Side-chain changes in a minibinder against a methyltransferase FkbM domain-containing protein

The target is a methyltransferase FkbM domain-containing protein: MGLDFFSKVRIFARSWNILKNWYVYPLVYFNLTKKSHVIFETKSGIKLKIRTRTTDLMALTNVWLTREYLDDDFNIEADDVVLDIGGHIGLFALFASQFCKKGKIFCFEPVKENYNILLENLELNAVKNIVPFNLAVYDDSKKVKMYLNDDDAGHSVMLPSSKSIQADSISLKKIFDDNKIEQCDFAKIDCEGSEYSIIDALPPEYLKRINKMAIEYHFADSKPELANNLISKIENAGFHVRKKSHYNDMGFLYARR

The starting minibinder, our first template, is: MKKRYVFIVRDKNGKPVDSISLELTEEGEKIIKAFLKLWKKNAPEEIRKKYGLVFKKEGEKDD

All structures here are predictions, and the rankings drawn from them are computed rather than measured.

Trial 1 makes two changes in the binder, Ile32Arg in the first helix and Pro44Tyr in a loop, and ranks lower than the template. A hydrophobic side chain becomes charged, and the loop gives up a rigid proline. Neither design can be placed reliably on the target, so contacts cannot explain the difference.

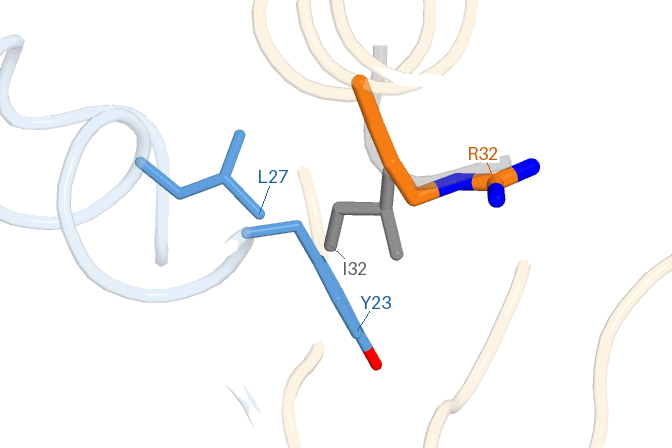
Ile32Arg, with the old binder overlaid on the new pose, the old side chain gray, the new one orange, and target Tyr23 and Leu27 blue. These views use one predicted model apiece and draw its polar contacts as dashes; a bond that most other predictions lack is treated as absent in the text.

Trial 2 combines Glu23Ile in the second strand with Ala43Arg in a loop, and also ranks lower. Both changes make the binder more positive, but its position on the target remains uncertain, as does the cause of the drop.

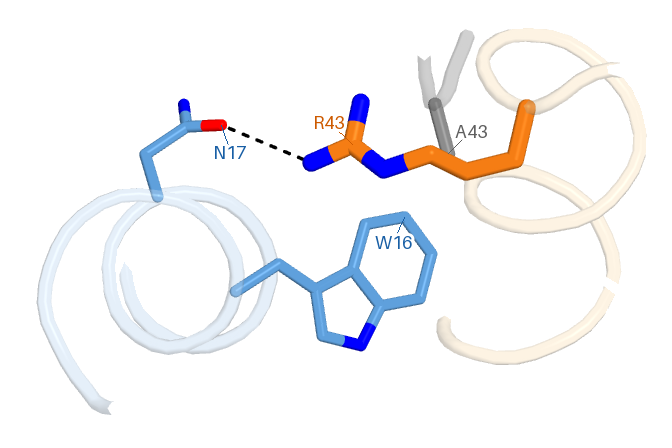
Ala43Arg with target Trp16 and Asn17, the old binder overlaid on the new pose.

In trial 3, Trp39Tyr alone lowers the ranking. The first helix trades an indole for a smaller phenol ring, with no dependable contacts to interpret before or after.

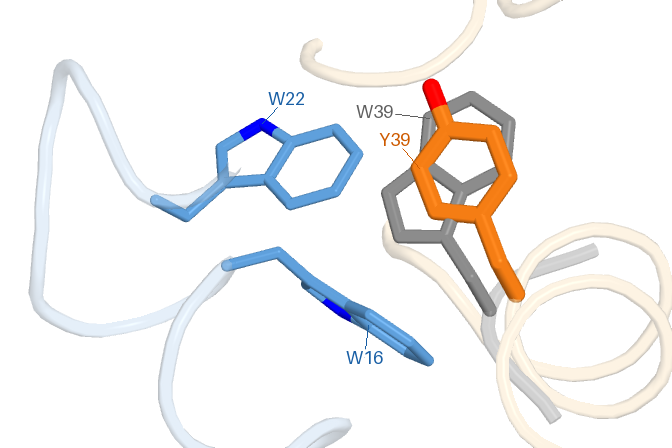
Trp39Tyr with target Trp16 and Trp22, the old binder overlaid on the new pose.

Trial 4 puts Leu22Tyr into the second strand and ranks lower. With this larger, aromatic side chain, the prediction still settles on no clear binding mode.

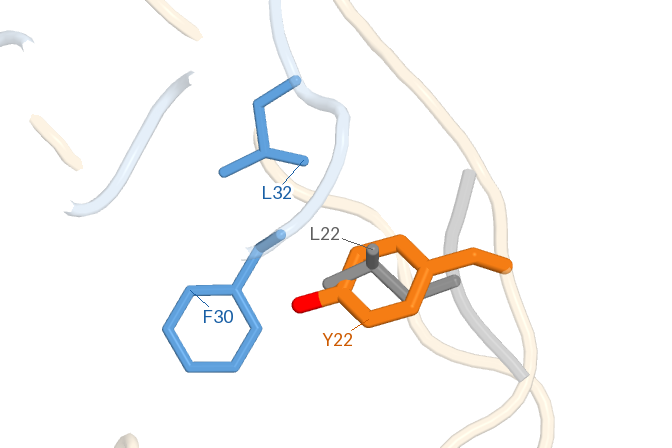
Leu22Tyr with target Phe30 and Leu32, the old binder overlaid on the new pose.

With Ser21Pro and Leu22Val in the same strand, trial 5 ranks lower too. Proline lacks the backbone NH used in strand pairing and may disturb the sheet, though there is no trustworthy interface to examine. The starting design remains the template.

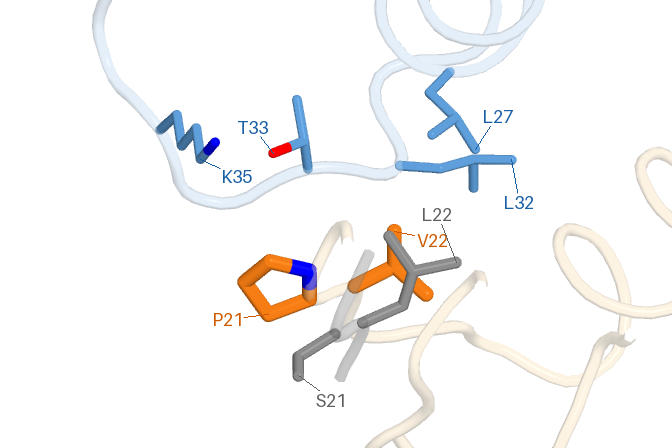
Leu22Val and Ser21Pro with target Leu27, Leu32, Thr33 and Lys35.

Trial 6 pairs Leu38Phe with Trp39Tyr in the first helix and ranks far higher. A defined interface appears: binder Phe38 rests against target Val9 and Trp16, while binder Tyr39 meets target Trp16 and Trp22. Since Trp39Tyr alone ranks lower, Phe38 seems to make the difference, perhaps by offering these nonpolar residues a broad, flat ring. Whether it needs Tyr39 beside it is untested. Both changes enter the template.

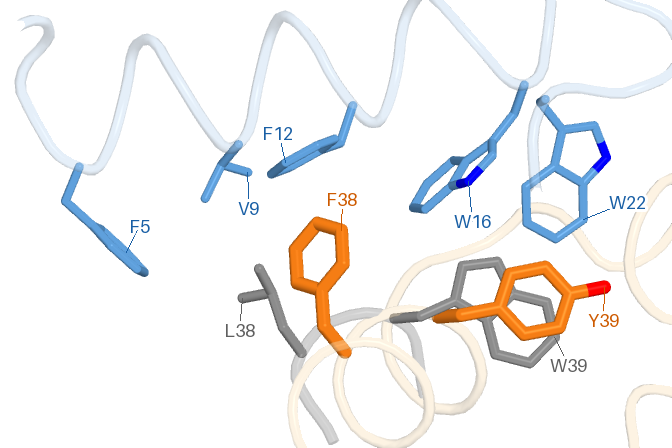
Leu38Phe and Trp39Tyr with target Phe5, Val9, Phe12, Trp16 and Trp22.

Ile31Leu and Phe38Leu make up trial 7, which ranks far lower. In the template, Ile31 touches target Phe30 and Leu32, and Phe38 spans target Val9 and Trp16. The variant no longer docks in a well-defined way. Removing the ring is a likely cause, given trial 6, but the reshaped side chain at position 31 may contribute. Neither change is kept.

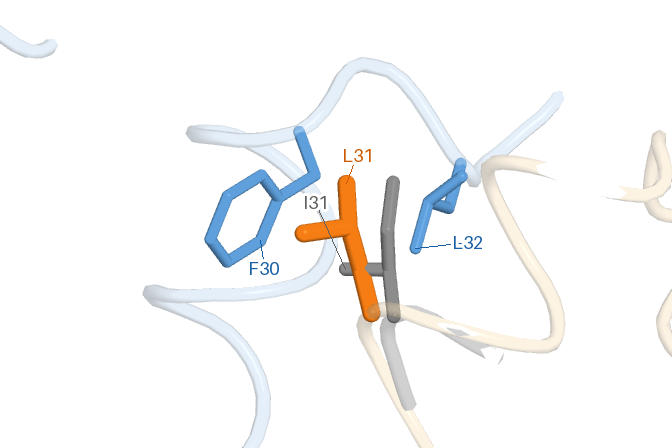
Ile31Leu with target Phe30 and Leu32, the variant overlaid on the earlier design's pose.

Trial 8 introduces Phe35Tyr in the first helix, and the design ranks far higher. Like the phenylalanine, the tyrosine lies against target Phe12, Trp22 and Pro26, but it also forms a hydrogen bond to target Trp16. The two side chains differ only by a hydroxyl, so the gain probably comes from adding a polar bond while preserving the packing. Tyr35 is carried forward.

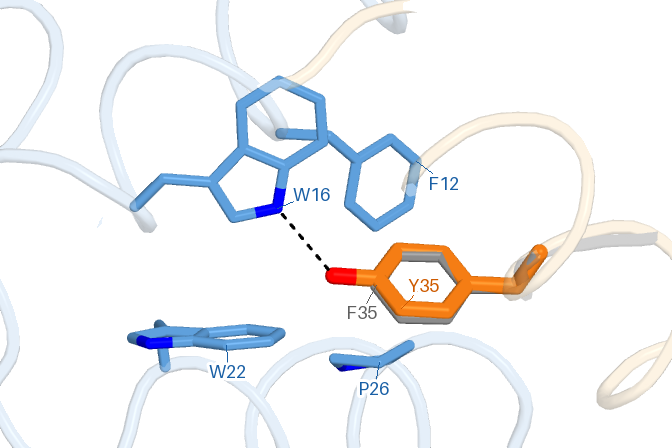
Phe35Tyr with target Phe12, Trp16, Trp22 and Pro26.

Trial 9, with Glu29Ala and Ile32Met in the same helix, ranks higher. Position 29 has no consistent contact with the target in either form, and Met32 touches target Leu27 and Leu32 just as isoleucine does. Elsewhere, binder Tyr51 gains contact with target Trp22, and binder Ile31 loses target Leu32. Flexible methionine may fit the leucines more easily, or alanine may favor the helix, but their effects cannot be separated. The template takes both.

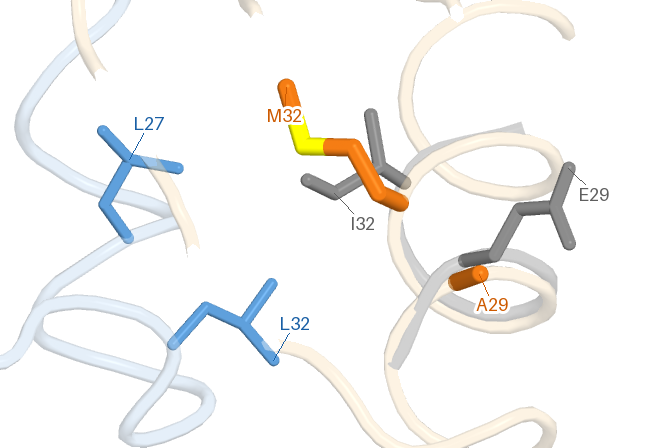
Ile32Met and Glu29Ala with target Leu27 and Leu32.

In trial 10, Leu22Glu and Tyr39Arg send the ranking far lower. Glu22 retains the leucine's contact with target Leu27, and adds packing and a hydrogen bond with target Thr33 and a salt bridge with target Lys35. Arg39 still meets target Trp16 and Trp22, and the first helix gains some packing. Along the second strand, however, binder Asp18, Ile20 and Glu23 lose their packing against target Tyr23, Leu27 and Lys34, respectively. The new bonds may not repay those losses, or the cost of placing charges against nonpolar surface. The template stands.

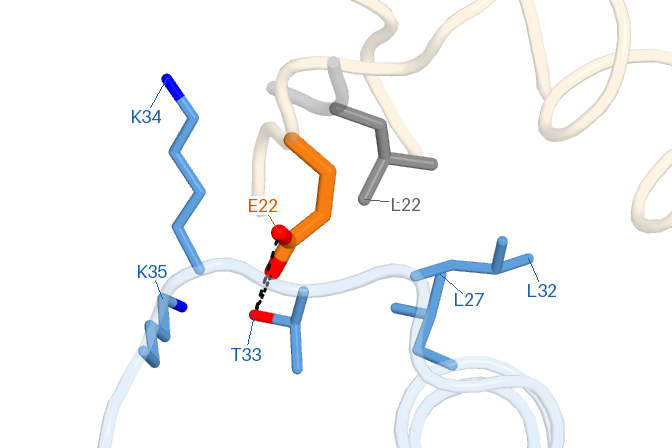
Leu22Glu with target Leu27, Leu32, Thr33, Lys34 and Lys35.

Trial 11 joins Phe38Leu to Leu53Val in the third strand and ranks far lower. Val53 keeps the contact with target Trp22, although binder Tyr51 loses it. Where Phe38 sits against target Val9 and Trp16, leucine only grazes these residues and target Phe5. This again suggests that leucine fills the site poorly, though the valine may share the blame. Both changes are dropped.

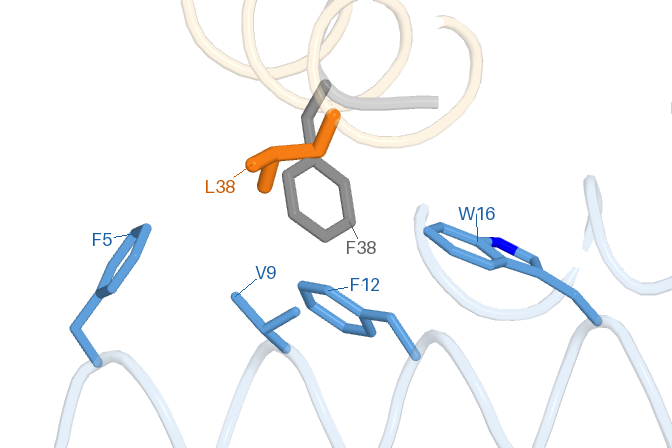
Phe38Leu with target Phe5, Val9, Phe12 and Trp16.

Trial 12 carries Ile20Phe and Ala43Asn and falls far below the template. Beforehand, Ile20 in the binder's strand contacts target Tyr23 and Leu27, and Ala43 in its loop contacts target Trp16. Afterward, the binder's placement is unreliable. Both replacements are larger and might crowd snug sites, and neither is retained.

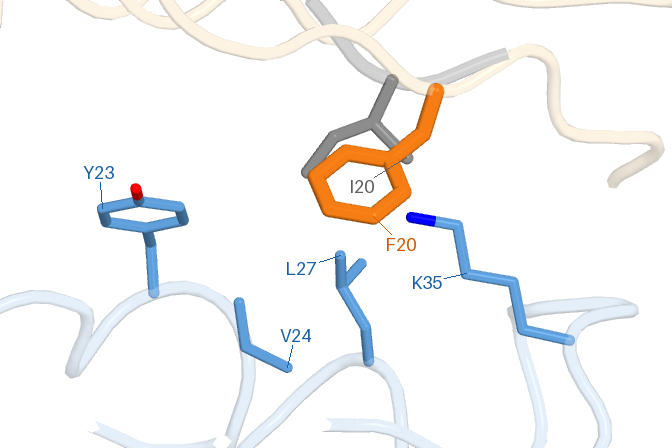
Ile20Phe with target Tyr23, Val24, Leu27 and Lys35.

With Tyr35Val and Pro44Phe, trial 13 ranks far lower, and the template is unchanged. Valine cannot supply the tyrosine's hydrogen bond to target Trp16 and has less reach toward target Phe12 and Pro26. The loop also loses a proline that rests on target Trp16. Either loss could explain why no convincing complex is predicted.

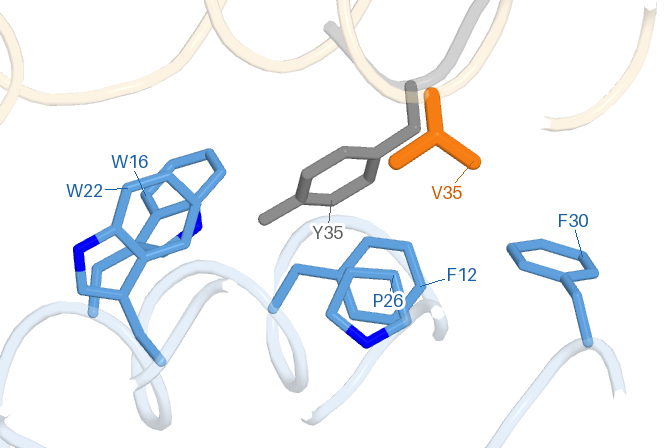
Tyr35Val with target Phe12, Trp16, Trp22, Pro26 and Phe30.

Trial 14 applies Phe38Ile and Tyr51Met, and likewise ranks far lower. One ring is removed from beside target Val9 and Trp16, another from beside target Trp22, and the binding mode becomes uncertain. Hydrophobicity alone may not substitute for aromatic shape, though the pair does not reveal which ring matters more. The template keeps both rings.

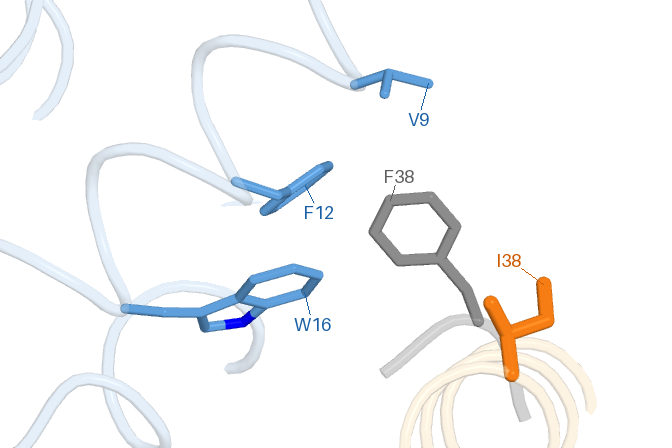
Phe38Ile with target Val9, Phe12 and Trp16, the variant overlaid on the earlier design's pose.

In trial 15, Phe38Trp leaves the ranking about level. The larger ring stays against target Trp16 and exchanges target Val9 for Phe12 and Ala13. Meanwhile, binder Asn42 loses contact with target Trp16, and binder Lys50 comes near the like charge of target Lys43. The site appears to accept either aromatic residue, with gains and losses perhaps cancelling. Phe38 stays in the template.

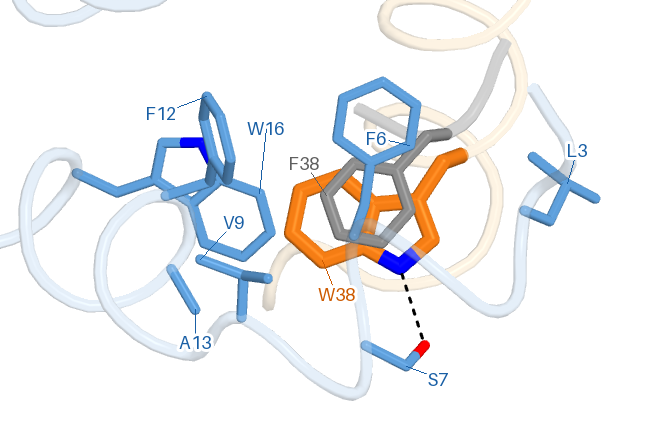
Phe38Trp with target residues including Val9, Phe12, Ala13 and Trp16.

Trial 16 makes the change Asp18Glu in the second strand and ranks lower. Aspartate both touches target Tyr23 and hydrogen-bonds to it. Glutamate keeps the touch but not the bond, and binder Ile20 also loses contact with that tyrosine. As the charge is the same, the extra methylene probably puts the carboxylate out of position. Asp18 is retained.

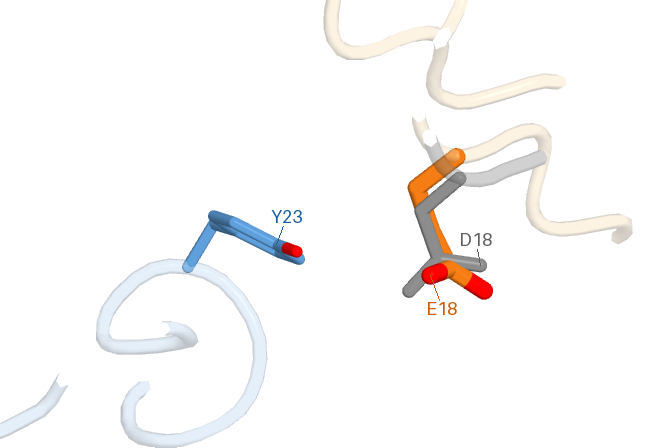
Asp18Glu with target Tyr23.

The best design overall comes from trial 9 and carries Glu29Ala, Ile32Met, Phe35Tyr, Leu38Phe and Trp39Tyr. It ranks far higher than the start, and its interface is predicted with confidence.

Its sequence is: MKKRYVFIVRDKNGKPVDSISLELTEEGAKIMKAYLKFYKKNAPEEIRKKYGLVFKKEGEKDD

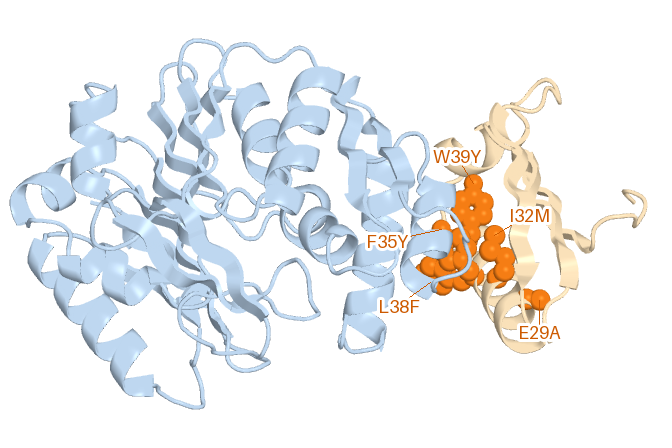
The whole final complex, with the target pale blue, the binder pale orange, and side chains that differ from the start as orange spheres.

The predictions favor a binder that presents aromatic rings to the largely hydrophobic surface around target Trp16 and Trp22. The clearest preferences are tyrosine at binder position 35, for packing plus a hydrogen bond, and phenylalanine or tryptophan at 38. Binder Tyr39 touches both target tryptophans, although its own benefit is unproven. Binder Asn42, Ala43, Pro44 and Ile47 further surround target Trp16, while binder Tyr51 and Leu53 cover target Trp22.

Beside this patch, the favored design sets nonpolar side chains at positions 7, 9, 20, 22, 24, 31 and 32 against target Tyr23, Leu27, Phe30 and Leu32. A short aspartate at binder position 18 bonds to target Tyr23, and binder Glu23 forms a salt bridge with target Lys34.

For predicted binding, avoid lengthening Asp18. Paired changes also argue, less directly, against aliphatic residues at binder positions 35 and 38, charges at 22 and 39, and extra bulk at 20, 43 and 44. A new polar bond looks most useful when the existing packing survives around it.